The target is holo-[acyl-carrier-protein] synthase from Clostridiales bacterium.

Target sequence: MRVGIDAVEIERIEKLYKKEGHNFLNRVFTKKEKEILIELEKVNSKQLYSKIAGKYAVKEAVYKALGDGIPYNRIETLNYNDGKPYVKIYSNDNIEIDKYDINVSITHDKVSAIAIVIIEERG

Starting minibinder: MKSLAESLLELFESSGSGRDPSVTLRALARRVADSPVARMGSRPRSPRSAQLAAGFDELVEEARRER

A model of the two together, with the target as the first chain:
Amino acid sequence: MRVGIDAVEIERIEKLYKKEGHNFLNRVFTKKEKEILIELEKVNSKQLYSKIAGKYAVKEAVYKALGDGIPYNRIETLNYNDGKPYVKIYSNDNIEIDKYDINVSITHDKVSAIAIVIIEERG
Amino acid sequence: MKSLAESLLELFESSGSGRDPSVTLRALARRVADSPVARMGSRPRSPRSAQLAAGFDELVEEARRER
């Protein structure tokens, strides 16, 4: 069992996105994450940077829990219909790696998104 | 003065999105406390990450004492 925790400043995300635009999204996020963020930008841009920061904090927490070797655009955070977040990891061939049981919690304050992940390898 | 664990719980309680994140955080701490081979990921990159990790460790230890 491995645990990762990280906090990401929302202002840092705002600066990156304003500087790089969709190039930042392409480099860091999966296709599904990018689609969600682009749609959010259209309908509720006030929440955009906070949502980006949350997904980014999960990628950082996964990196801390597992170590290097997984590109951030292979670490995907989505939500169930009830709003609960869940995490998937993909191979370089975009095939889901299903050997991990991943539990996640995400919160925000005024300045940061904070994520905790617990990762277990299925036996 | 608030403990690191209390500060962490407040962060998760104050920002809830219609679910109670503090319940989820305590459930995660319980899962770690019940595991024989749990390990915190290496290398907090910032003082804030280190404080968050220490707060979670306090919740895990609290859960262990309640067994």

Every structure and every effect on binding described here is a computer prediction, not a measurement.

The first mutant is S49E, in the binder's third helix, where the serine hydrogen-bonds to the target's D6. Predicted affinity rises, and this mutant becomes the reference, the design that subsequent changes are made on and compared with. The glutamate forms a salt bridge with target K64, an attraction that probably outweighs the cost of sitting near the negative D6.

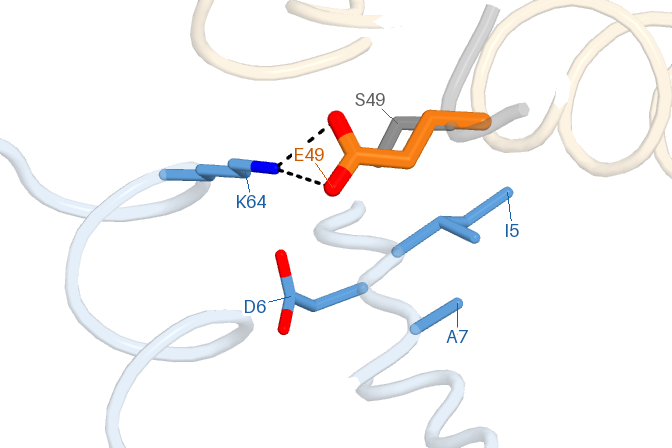
S49E, with the old side chain in gray, the new one in orange, and target residues I5, D6, A7 and K64 in blue. Each close-up shows one of several predicted models, with close polar atoms joined by dashes; only those that persist from model to model count as bonds in the text.

P21L replaces a second-helix proline whose backbone hydrogen-bonds to target S105. The mutant is expected to be a weaker binder. Leucine only grazes target S105, I106 and T107, and the binder's T24 and L28 lose some packing, so the rigid proline may help seat this helix.

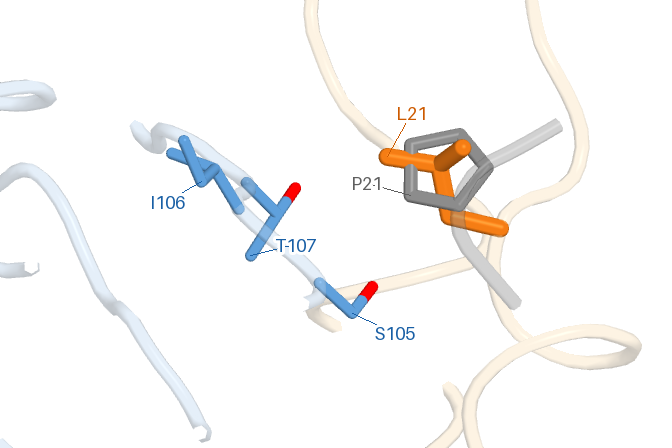
P21L beside target S105, I106 and T107.

Further along that helix, R31P removes an arginine that forms salt bridges with target D101 and E120 and rests against N103. Predicted affinity falls sharply, and the binder can no longer be placed reliably on the target. The lost charge pairs are a likely cause, and proline may also distort the helix.

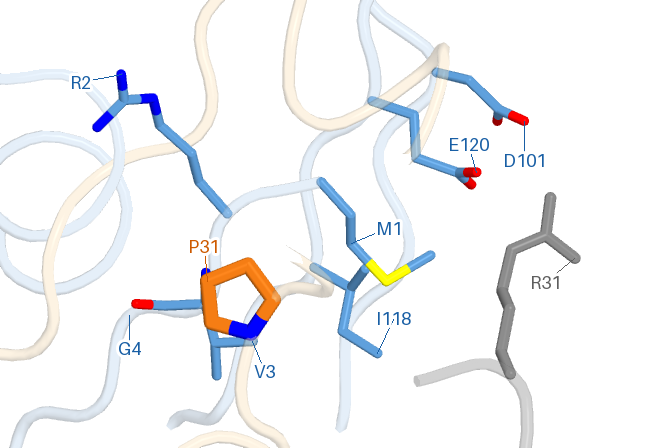
R31P laid onto the reference pose, with target residues including D101, I118 and E120.

L28F enlarges a leucine that lies against target N103, V104, S105, I116 and I118. The change is predicted to weaken binding. Phenylalanine touches the same residues, but the binder's P21, T24 and R31 all give up contacts, as though the bulkier ring nudges the helix out of position.

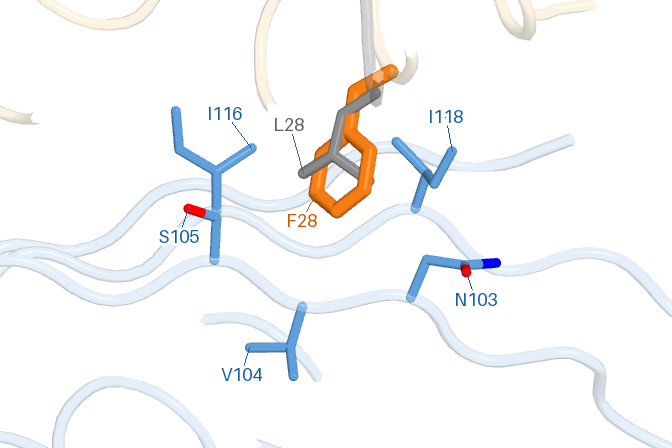
L28F among target N103, V104, S105, I116 and I118.

T24K puts a lysine where the binder's threonine touches target S105. This mutant is predicted to bind more weakly. The lysine reaches target V104 but also comes close to K84, and repulsion between the positive charges is a plausible explanation.

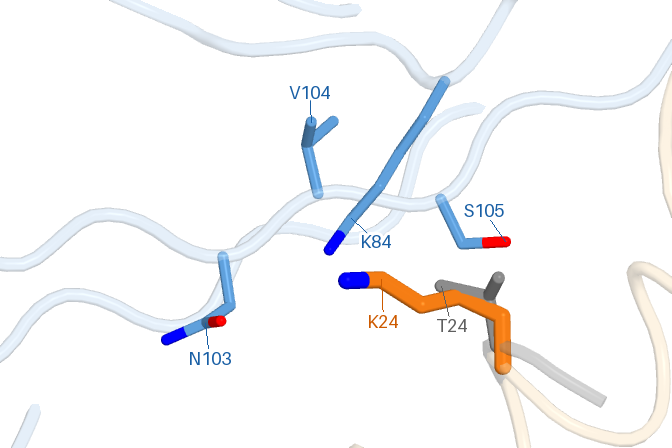
T24K with target K84, N103, V104 and S105.

E49N changes the glutamate that pairs with target K64 and sits near D6. Predicted affinity falls. Asparagine hydrogen-bonds to target D6 and the backbone of A7, but the salt bridge is gone. Since both serine and asparagine trail glutamate, the charge pair seems worth more here than neutral hydrogen bonds.

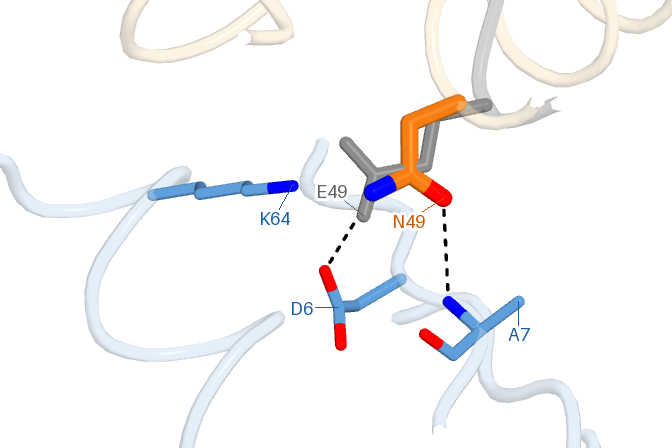
E49N with target D6, A7 and K64.

In the third helix, F56V shrinks a side chain that rests on target V3 and I116. The mutant is expected to be a far weaker binder, and no trustworthy bound arrangement emerges. Valine is probably too short to cover this hydrophobic patch, and it is also less suited to a helix.

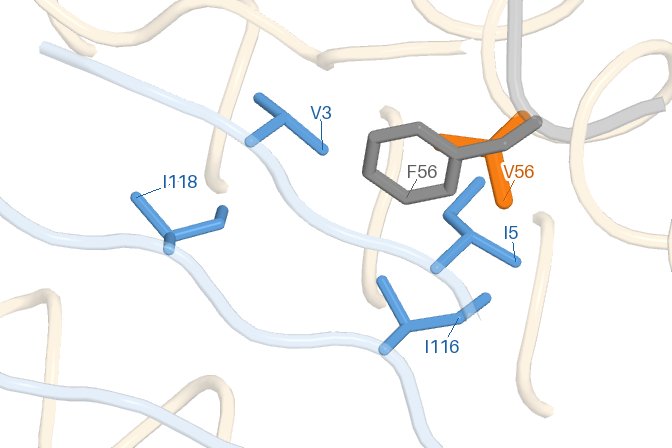
F56V superimposed on the reference pose, with target V3, I5, I116 and I118.

S17E alters a serine in the loop after the first helix that has no consistent contact with the target. Predicted affinity rises sharply, and the reference now carries S17E/S49E. The glutamate forms a salt bridge with target K51, hydrogen-bonds to N79 and nestles against P85, I106 and H108, while its backbone pairs with that of I106. The binder's nearby S15 also engages target H108. Anchoring this loop apparently more than repays some contacts lost along the second helix.

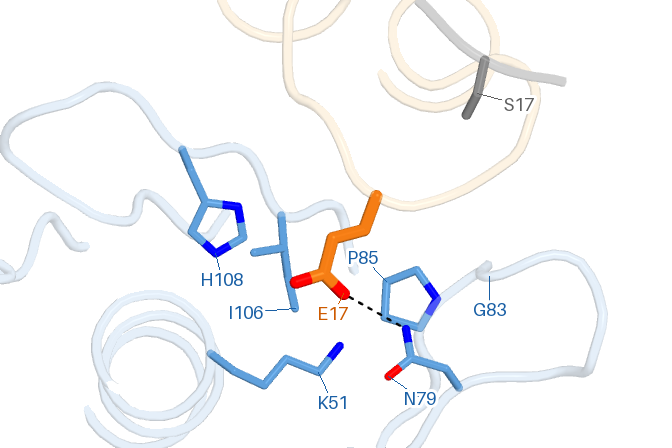
S17E, with the earlier binder laid onto the new pose, among target K51, N79, G83, P85, I106 and H108.

In the same loop, R19Y replaces an arginine that only brushes target D82. The change is predicted to be harmless but no real help, so it is not kept. Tyrosine lies against target G83, K84 and P85 and hydrogen-bonds to S105, but the binder's S15 lets go of target H108. The gains and losses may simply cancel.

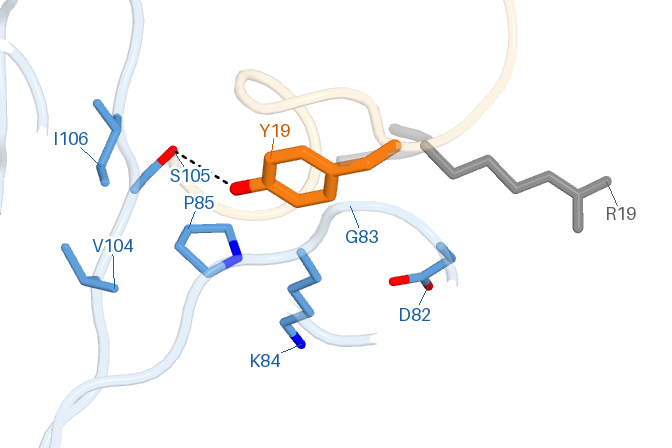
R19Y near target residues including D82, G83, K84, P85 and S105.

G41I adds a side chain to a loop glycine whose backbone hydrogen-bonds to the backbone of target V3. This is predicted to be very harmful, leaving the binder's position uncertain. Glycine needs little room and can adopt backbone angles that isoleucine cannot, and either property could matter for such a close approach.

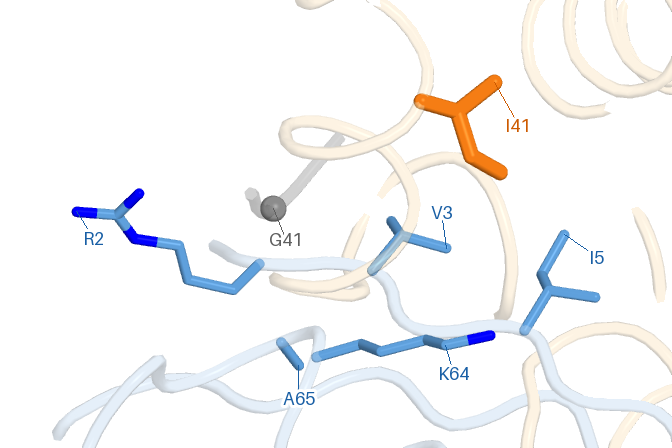
G41I laid onto the reference pose, with target R2, V3, I5, K64 and A65.

E17Y swaps out the glutamate held by target K51, N79, P85, I106 and H108. The mutant is predicted to bind far more weakly. Tyrosine keeps only the contact with H108, and the binder's flanking G16 and G18 lose their backbone hydrogen bonds to the target. A large neutral ring seems unable to anchor the loop as glutamate does.

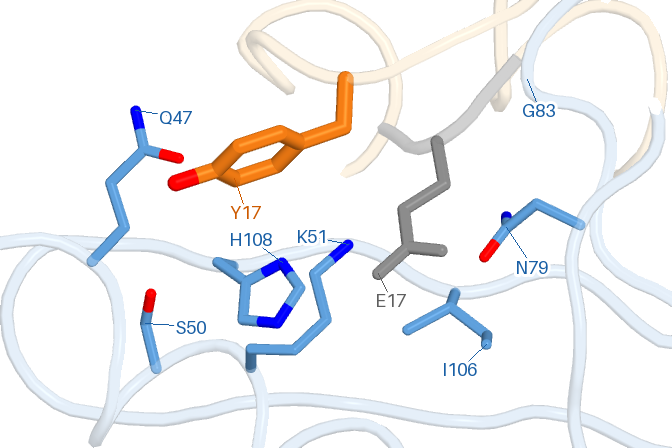
E17Y with target residues including K51, N79, I106 and H108.

R31L puts leucine in place of the arginine that bridges to target D101 and E120. Predicted affinity falls steeply, with no dependable placement of the binder. Leucine is comfortable in helices, so the result suggests that losing the salt bridges could account for the proline outcome as well.

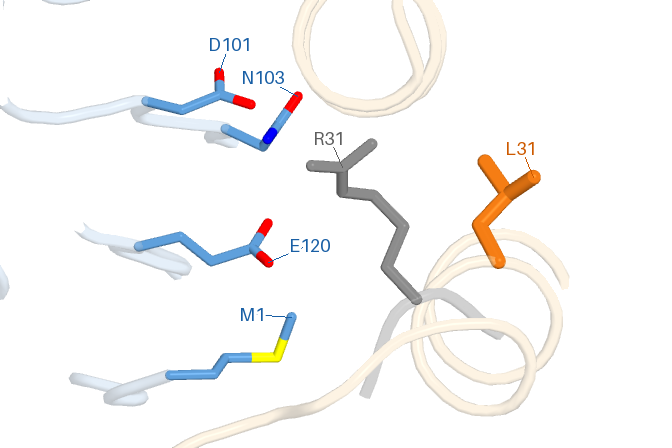
R31L superimposed on the reference pose, with target M1, D101, N103 and E120.

P44I changes a loop proline that makes no lasting contact with the target. It is predicted to weaken binding. Isoleucine just skims target K64, and the contacts do not explain the drop, though proline may help hold the loop's shape.

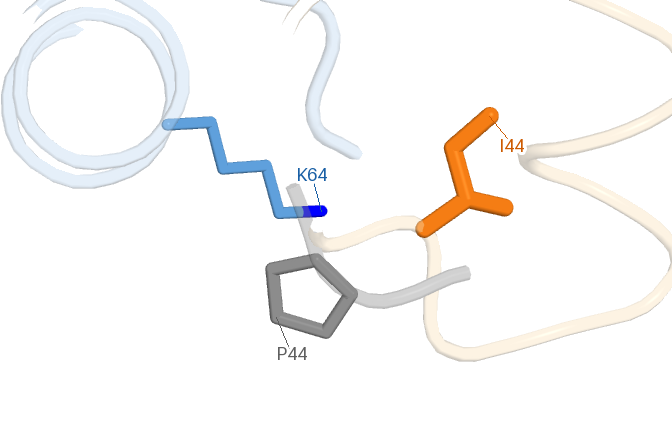
P44I beside target K64.

V37N replaces a loop valine in glancing contact with target M1. The mutant is predicted to bind more tightly, making S17E/V37N/S49E the reference. Asparagine touches M1 just as lightly, while the binder's R31 picks up target I118 and its V32 shifts from target I118 to V3. The contacts at position 37 offer no explanation, so the benefit may be indirect.

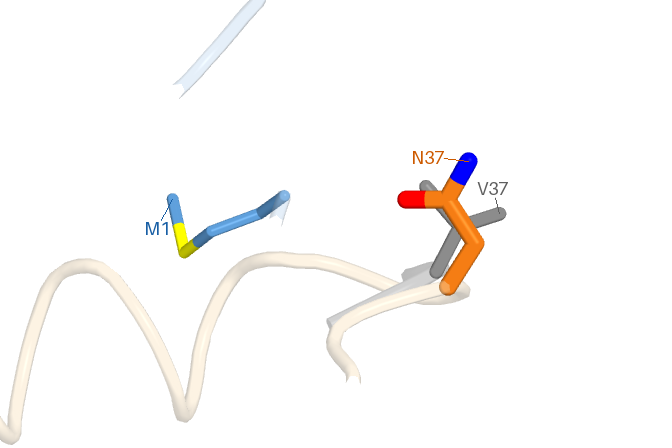
V37N beside target M1.

E17S restores the original serine where glutamate pairs with target K51 and hydrogen-bonds to N79, H108 and the backbone of I106. The result is expected to be a much weaker binder. Serine finds no stable partner, and the binder's S15 and G16 lose hydrogen bonds too, supporting the idea that glutamate pins down the surrounding loop.

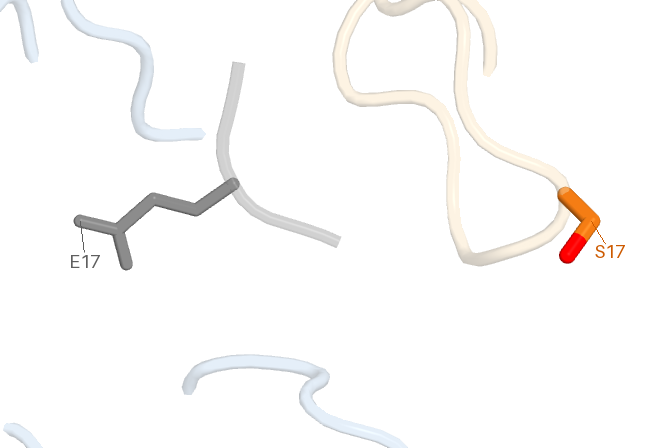
E17S, with the earlier binder laid onto the new pose and no target residue close enough to draw.

E17R reverses the charge of that same glutamate, the partner of target K51. Predicted affinity falls a long way. Arginine makes no sustained contact, and the same loop hydrogen bonds disappear. Together with tyrosine and serine, it suggests that this site needs a negative charge, and that size or polarity alone will not do.

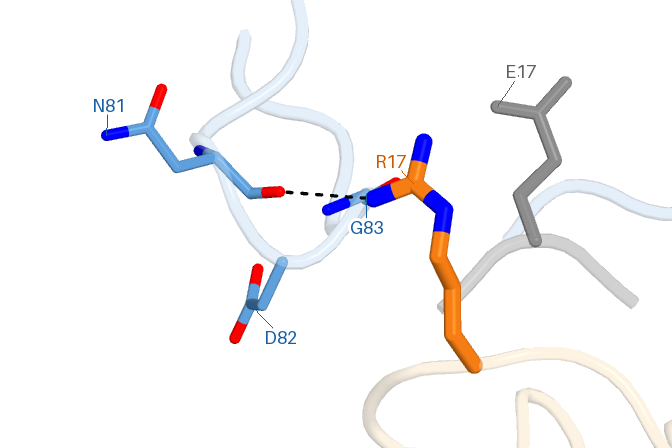
E17R, with the earlier binder laid onto the new pose, near target N81, D82 and G83.

D20N neutralizes a loop aspartate with no regular partner on the target. Predicted affinity is essentially unchanged, and the reference stays as it is. Asparagine does not engage the target either, so this charge probably matters little to the interface.

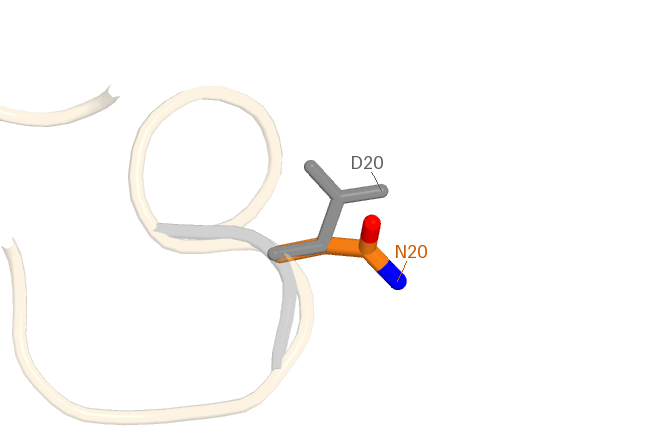
D20N, with no target residue near enough to be shown.

V32L lengthens a second-helix side chain that sits against target M1 and V3. The change is predicted to be harmful. Leucine keeps those contacts and adds I118, but the binder's R31, A38 and M40 lose their packing against target I118, M1 and I5, respectively. The extra bulk may be displacing its neighbors.

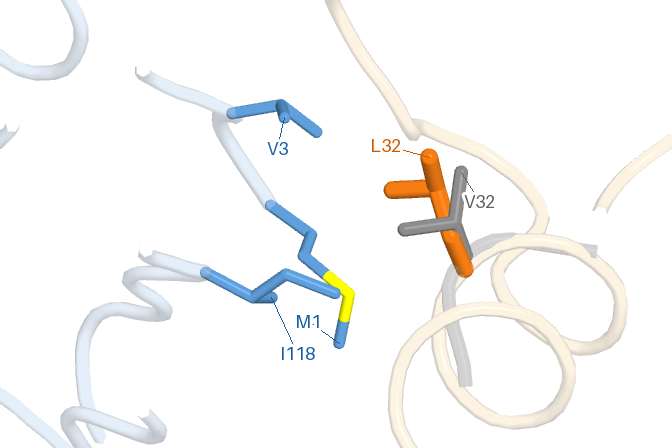
V32L with target M1, V3 and I118.

The best design overall is S17E/V37N/S49E, which has a confidently modelled interface and is expected to be a far stronger binder than the starting design.

Final sequence: MKSLAESLLELFESSGEGRDPSVTLRALARRVADSPNARMGSRPRSPREAQLAAGFDELVEEARRER

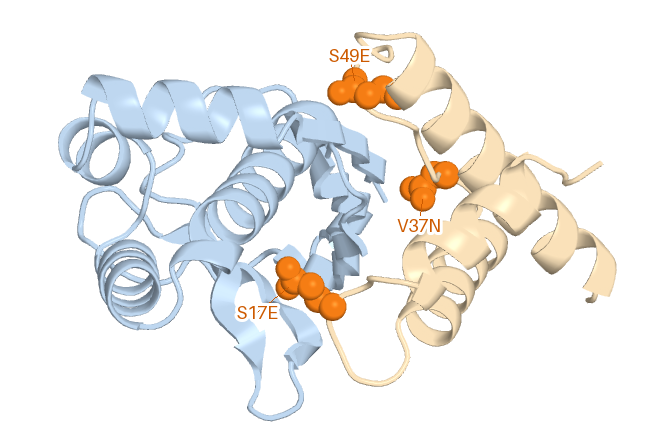
The final complex, with the target in pale blue, the binder in pale orange and the side chains of S17E/V37N/S49E as orange spheres.

For this target, the predictions favor well-placed charges. The binder does best with glutamate at position 17, reaching target K51, N79 and H108, arginine at 31, facing target D101 and E120, and glutamate at 49, pairing with target K64. Every alternative tried at 17 or 31 carries a large predicted penalty, while neutral residues at 49 cost less.

They also favor hydrophobic side chains of a fitting size against the target's strands. The binder's F56 covers target V3, I5 and I116, and valine is a poor substitute, yet L28 and V32 fare better than their larger replacements. Binder residues L11, F12, M40 and L52 add to this packing, though none is tested by a change. Glycine is preferred at 41, where the backbone pairs with target V3, as are prolines at 21 and 44 and, for unclear reasons, asparagine at 37.

The predictions argue against breaking the salt bridges at 17, 31 and 49, putting a positive charge at 24 near target K84, and adding bulk at 28, 32 or 41. As R19Y and V32L show, a side chain that touches more of the target need not raise predicted affinity when other contacts are lost along the way.